# Refining a minibinder against a Burkholderiales antitermination protein

A tryptophan marked the binding site on this target, an antitermination protein from Burkholderiales. It sat on a helix, its broad aromatic ring offering packing surface to an 80-residue minibinder.

Target sequence: MARIEWVRQRLENWARWTTQRSEGALGYPKQSAFARLAGRGRRADTVIPIDSVDASLTDDAVQALRWERPHLYLTLVHIYVQGSDIKRTAVKLCKAESTIKAHLEQADQALAMWFRDRARLADEVRQRAAGGFTT

Starting binder: SLSDEEVIEIVREGMERYREEYGDRWLLYWDDFLEDVVEALRKRGVKDPQPVKSLMIQLMNTSVSSEEEFLEKLRKRLRR

Predicted complex (target, then binder):
Amino acid sequence: MARIEWVRQRLENWARWTTQRSEGALGYPKQSAFARLAGRGRRADTVIPIDSVDASLTDDAVQALRWERPHLYLTLVHIYVQGSDIKRTAVKLCKAESTIKAHLEQADQALAMWFRDRARLADEVRQRAAGGFTT
Amino acid sequence: SLSDEEVIEIVREGMERYREEYGDRWLLYWDDFLEDVVEALRKRGVKDPQPVKSLMIQLMNTSVSSEEEFLEKLRKRLRR
């Protein structure tokens, strides 16, 4: 199954936002953790605007994976937030590379479904409000 | 020399510390947490903490609904 490009773009935006947030938290994280996360997410030769509203929404979708499918969650964190590749991620998570590829595809589908379900609910509320004036 | 329950308490204390410091997003720092647990085990005299680290990684391949369920599954795996 192929990767989903619009999901990838939202995840990249989410990763930039996540890295930025860890630098600006009220309390500083443990210094070694903070320095590693902040360093990986910052590139001096790249200026990409962050859509914070979309990043916050994408964060909700990713957090929904956290407990029921933590293997998908950790794969996304390694690939997008840490900037790892499939080979290194496979070593860190003790999986075959083909398994990491499959987990990325599964995560894309899960996030796409989450976004589509949210959009469908929003459309239903709008349609009910627009066409539902009755007494 | 460490009992299974002492290992579990090291892991629990680490999770509590990470939750307090990083909030509900603490799993972003999973790799750092694993290394902190490994180091805590070494400081307590565990000569090879890698099997505990491996079990923790394997548990995250399952459906784990809470920190409490993670610890219970880890306890069951340690009884071997």

All structures and binding effects described here came from computed models of the complex, and none was measured.

At the start, binder Leu27, Val64 and Glu67 lay against that tryptophan, target Trp67. Binder Leu28, Trp30, Ile57 and Met60 extended the nonpolar surface, while Arg25 and Asp31 made charged and polar contacts. Each trial changed the current lead, meaning the best design up to that point.

## Trial 1: D31E

With D31E, in binder helix 2, the design ranked far worse. Asp31 had hydrogen-bonded to target His78 and Gln82 and formed a salt bridge with Lys92, but the variant could not be docked with confidence. Glutamate keeps the charge and adds a methylene group, so the acid may have overshot its partners.

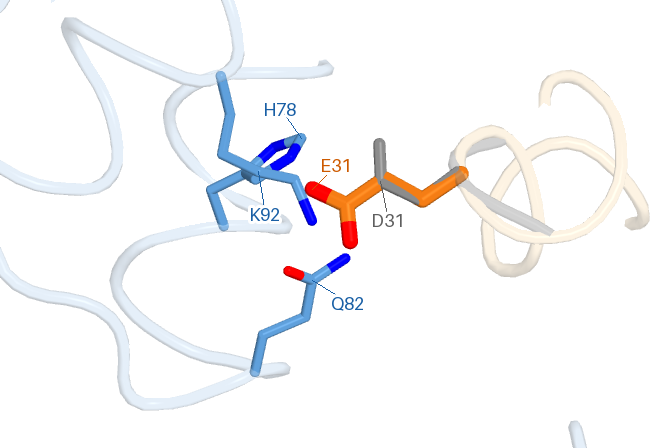
D31E laid onto the earlier design's pose, with the old side chain gray, the new one orange, and target His78, Gln82 and Lys92 blue. Each close-up shows one of several predicted models, with close polar atoms joined by dashes; only those that persist from model to model count as bonds in the text.

## Trial 2: S63P

The loop change S63P sharply decreased predicted affinity. Serine had hydrogen-bonded to the backbone of target Glu68, and with proline no reliable binding mode emerged. Proline lacks the hydroxyl and restricts the backbone, which may also have disturbed neighbouring binder Val64.

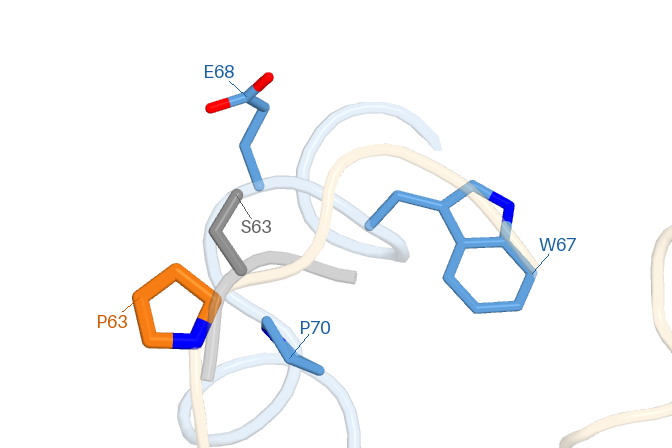
S63P with target Trp67, Glu68 and Pro70.

## Trial 3: R25S

R25S, in the loop before helix 2, ranked worse. Arginine had formed a salt bridge with target Asp59 and rested against Gln63, whereas the short, neutral serine only grazed them. The hydrogen bond from binder Asp24's backbone to target Gln63 also disappeared, as did binder Ile57's packing against target Leu93.

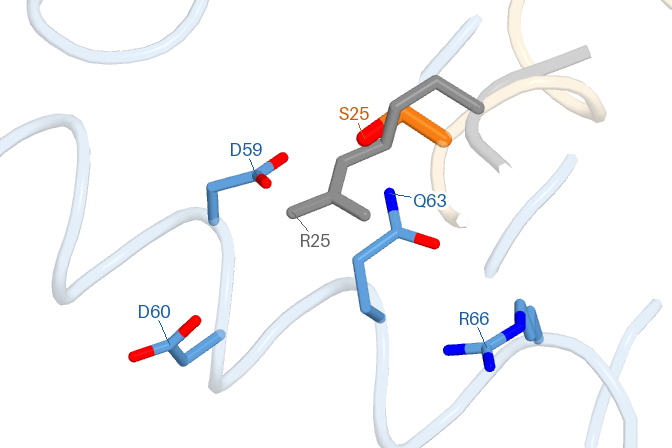
R25S with target Asp59, Asp60, Gln63 and Arg66.

## Trial 4: V64W

The modelled interface deteriorated badly with V64W. This loop valine had both leaned on target Trp67 and shared a backbone-to-backbone hydrogen bond with it. The variant had no trustworthy placement, perhaps because a bulky indole prevented such a close approach.

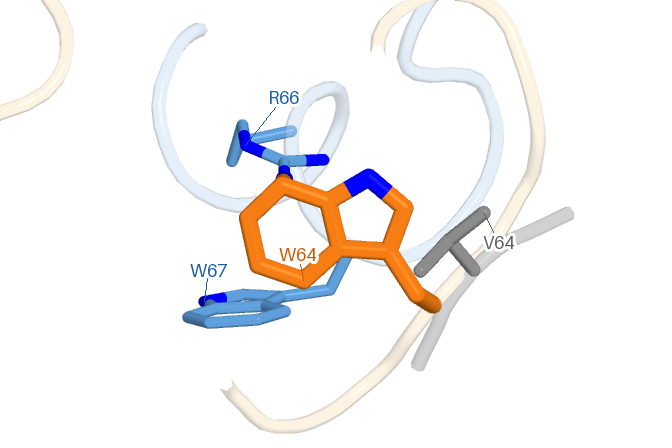
V64W beside target Arg66 and Trp67.

## Trial 5: E21Q

E21Q, in helix 1, left predicted affinity about the same and was not kept. Glutamate had only brushed target Tyr28, and glutamine made no lasting contact, suggesting that the charge mattered little.

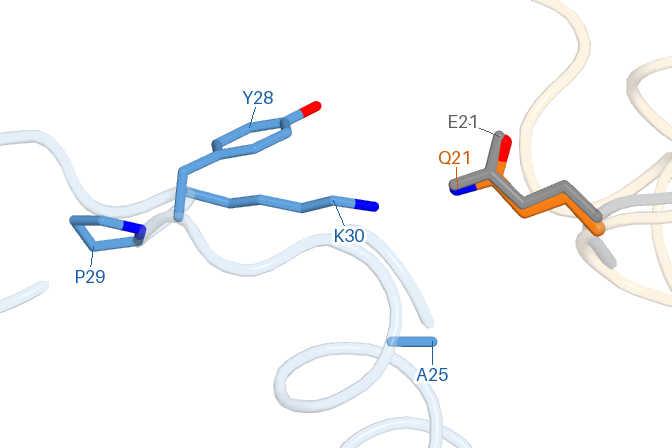
E21Q with target Ala25, Tyr28, Pro29 and Lys30.

## Trial 6: R25K

The R25K variant was expected to be a weaker binder. Lysine preserved the salt bridge to target Asp59 and the packing against Gln63, yet binder Asp24 lost its backbone hydrogen bond to that glutamine. Positive charge alone was apparently insufficient; arginine's flat guanidinium group may have positioned the loop better.

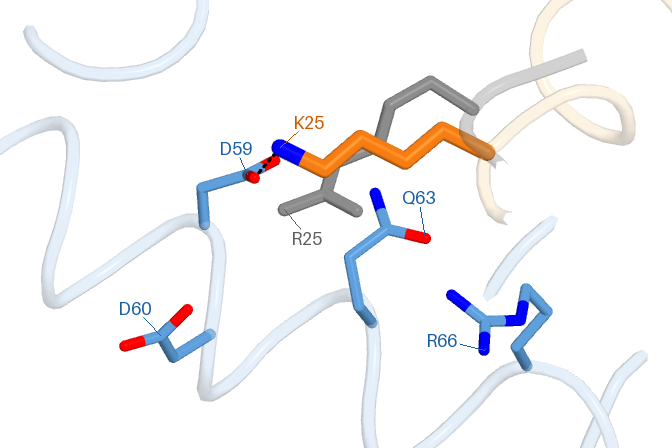
R25K with target Asp59, Asp60, Gln63 and Arg66.

## Trial 7: D24Y+S65P

Two loop changes, D24Y+S65P, together ranked far worse. Asp24 had bonded through its backbone to target Gln63, while Ser65 had only skimmed target Trp67. The variant's placement was uncertain. Either tyrosine's bulk or proline's rigidity could have been responsible.

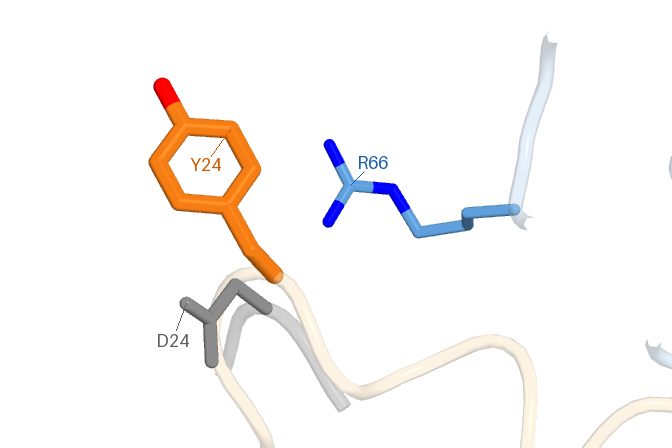
The D24Y change with target Arg66.

## Trial 8: D31P

Predicted affinity decreased steeply with D31P. Proline had no carboxylate to offer target His78, Gln82 and Lys92, and no dependable complex was found. It may also have distorted helix 2, although the earlier glutamate result suggested that aspartate's particular geometry mattered.

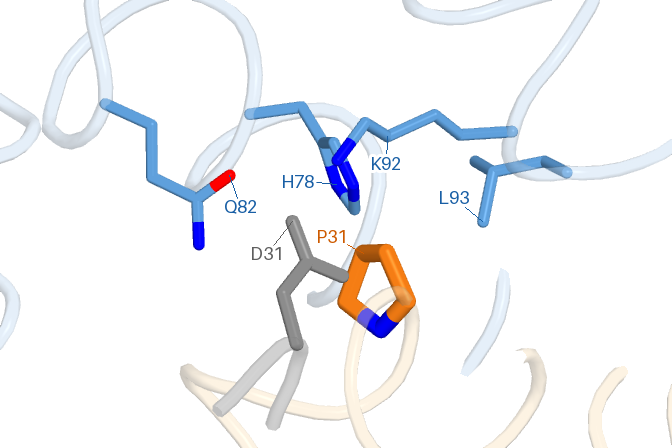
D31P with target His78, Gln82, Lys92 and Leu93.

## Trial 9: L27I+L28E

Under L27I+L28E, both in helix 2, the modelled interface deteriorated severely. Leu27 had nestled among target Arg66, Trp67 and Tyr73, and Leu28 against target Thr18 and Val77. The variant could not be placed reliably. Charge in a largely nonpolar patch was a plausible cause, but so was isoleucine's different branching.

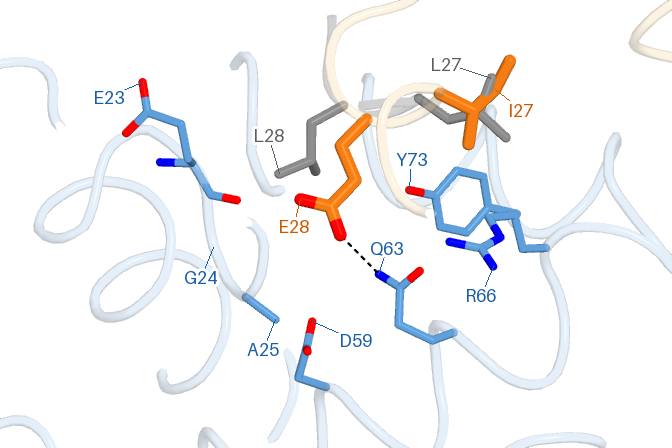
L27I+L28E with target residues including Asp59, Gln63, Arg66 and Tyr73.

## Trial 10: L28G

L28G ranked far worse. Leucine's packing against target Thr18 and Val77 gave way to glancing contacts, and the binder shifted. Its Arg25 gained contacts with target Gly27 and Tyr28, but its Ile57 left target Leu93 and Cys94, and its Asp24 lost the bond to target Gln63. Leucine's bulk probably helped seat the whole binder.

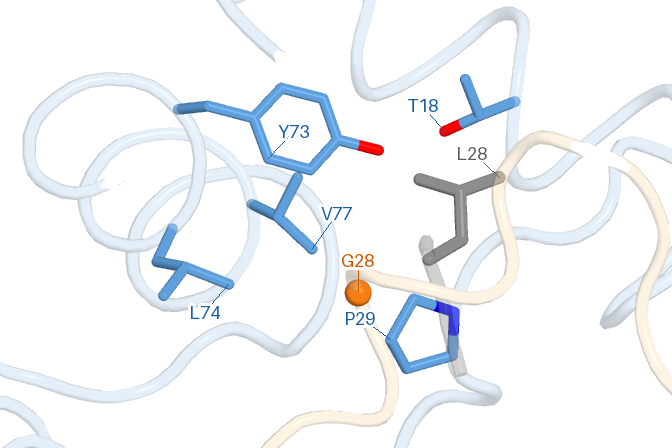
L28G with target Thr18, Pro29, Tyr73, Leu74 and Val77.

## Trial 11: S66G

S66G, in the loop before helix 4, increased predicted affinity, and this variant became the current lead. Serine and glycine both merely brushed target Trp67, and binder Asn61 lost its packing against target Lys95, so the contacts did not explain the gain. Glycine may have allowed a more relaxed turn.

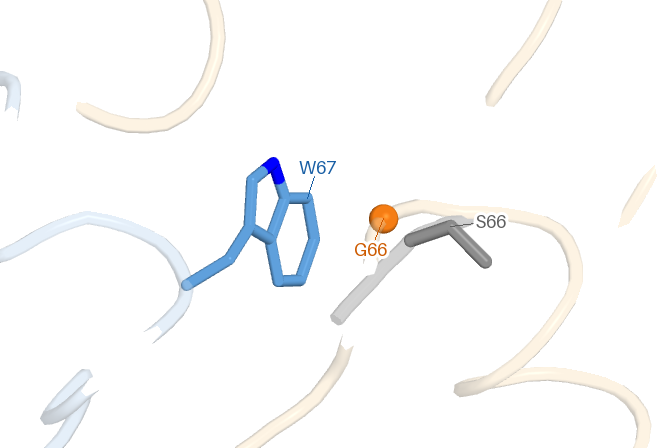
S66G beside target Trp67.

## Trial 12: L28V

With L28V, the design was expected to be a much weaker binder. In the current lead, Leu28 lay against target Tyr28 and Val77. Valine reached only Val77, and binder Ile57 lost contact with target Leu93. As with glycine, a shorter side chain seemed unable to fill the space.

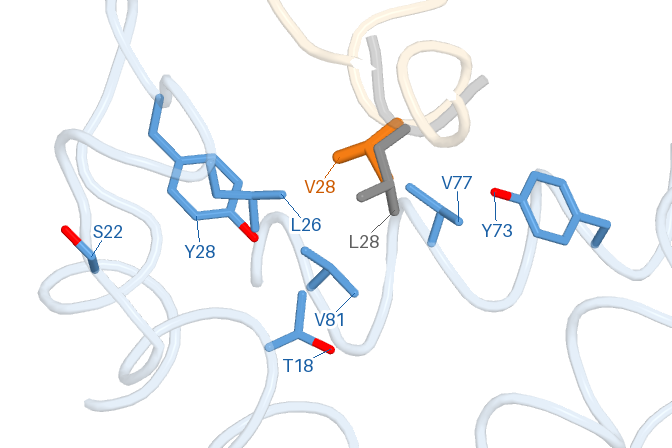
L28V with target residues including Thr18, Tyr28, Tyr73 and Val77.

## Trial 13: L59I

L59I, in helix 3, ranked better and joined S66G in the current lead. Neither leucine nor isoleucine touched the target consistently, leaving no direct explanation. The new shape might have adjusted the binder's own packing next to Met60.

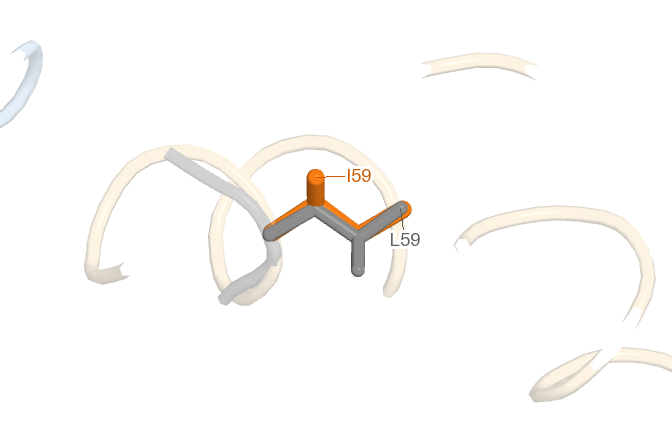
L59I, with no target residue close enough to be drawn.

## Trial 14: D32E+M60A

D32E+M60A greatly decreased predicted affinity. Asp32, in helix 2, had no stable target partner in the current lead. Met60, in helix 3, had covered target Trp67, Pro70 and Leu74 and shared a backbone hydrogen bond with His71. No convincing complex emerged for the variant. Losing methionine's long nonpolar chain seemed the likelier cause, but neither change was tested alone.

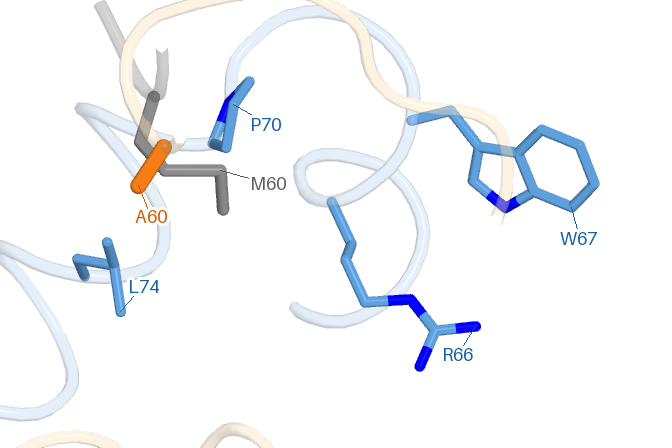
The M60A change with target Arg66, Trp67, Pro70 and Leu74.

## Trial 15: R25K

Tried on the updated lead, R25K again ranked worse. Lysine retained the contacts with target Asp59 and Gln63, and binder Asp31 gained a hydrogen bond to target Gln82. However, binder Asp24's backbone bond moved from target Gln63 to Arg66, again suggesting that lysine held the loop differently.

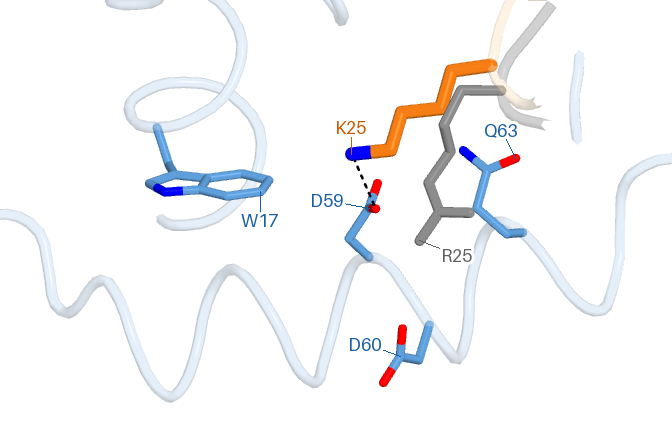
R25K with target Trp17, Asp59, Asp60 and Gln63.

## Trial 16: G14V+T62N

The modelled interface improved with G14V+T62N, and both changes were carried forward. Position 14, in helix 1, had no persistent target contact before or after. In the loop, Thr62 had grazed target Trp67 and Pro70, while Asn62 grazed only Pro70.

Elsewhere, new backbone hydrogen bonds linked binder Leu28 to target Tyr73 and binder Asn61 to target His71, while binder Ser63 lost its bond to target Glu68. The benefit may have come from subtle reseating, and could not be assigned to either change.

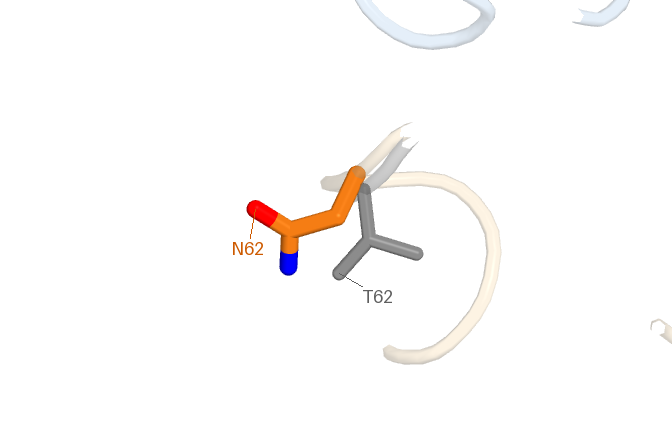
The T62N change, with no target residue close enough to be drawn.

## Trial 17: E21I

E21I ranked about level with the current lead and was not adopted. Glu21 had by now settled against target Tyr28, whereas isoleucine made no sustained contact. As with glutamine, little appeared to depend on this position.

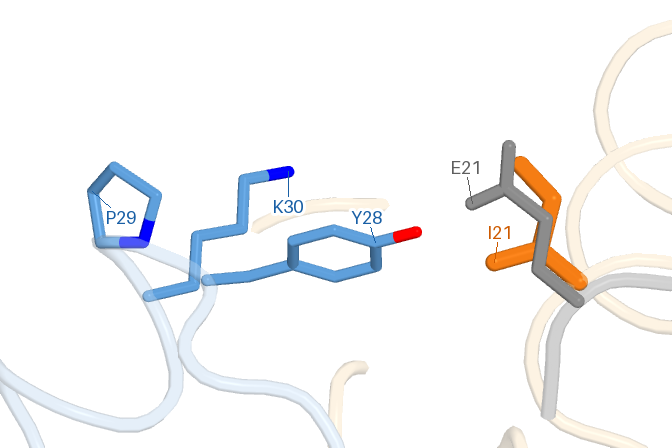
E21I with target Tyr28, Pro29 and Lys30.

## Trial 18: R25L

R25L decreased predicted affinity. Arginine had formed salt bridges with target Asp59 and Asp60 and lain against Gln63, but leucine only skimmed target Arg21 and Gln63. The backbone bonds from binder Asp24 to target Gln63 and from binder Leu28 to target Tyr73 also vanished. A nonpolar side chain seemed poorly suited to this acidic patch.

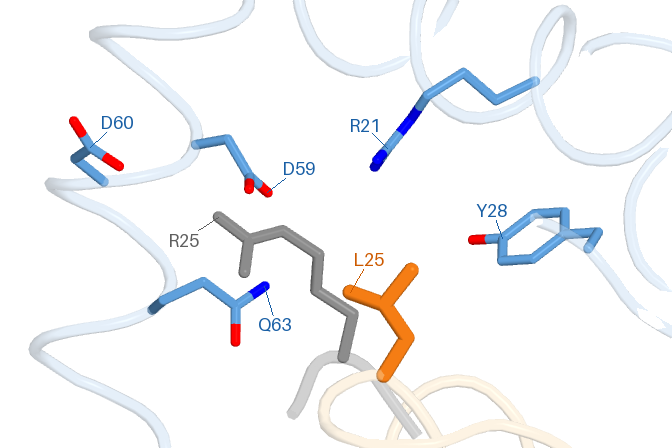
R25L with target Arg21, Tyr28, Asp59, Asp60 and Gln63.

## The final design

The best design carried G14V+L59I+T62N+S66G. It ranked far better than the start, and its interface was predicted with confidence.

Final binder: SLSDEEVIEIVREVMERYREEYGDRWLLYWDDFLEDVVEALRKRGVKDPQPVKSLMIQIMNNSVSGEEEFLEKLRKRLRR

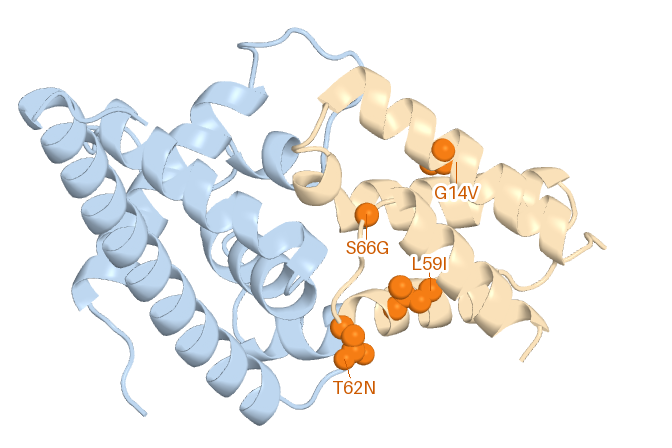
The final complex, with the target pale blue, the binder pale orange, and the side chains that differ from the start as orange spheres.

## What this target wanted from a binder

The predictions favored a nonpolar core, with binder Leu27, Met60 and a compact Val64 around target Trp67, and binder Trp30 against target Leu74. Binder position 28 did best with leucine's full reach beside target Val77. Polar contacts were similarly particular: arginine at binder position 25 for target Asp59, Asp60 and Gln63, and aspartate at binder position 31 for target His78 and Gln82.

The models argued against shrinking binder Leu28, putting tryptophan at 64, placing proline at 31 or 63, and even making charge-preserving swaps at 25 or 31. Position 21 tolerated both replacements tried. Gains in predicted affinity came from positions with little or no target contact, favoring designs that kept the main contact residues and adjusted the helices and loop supporting them.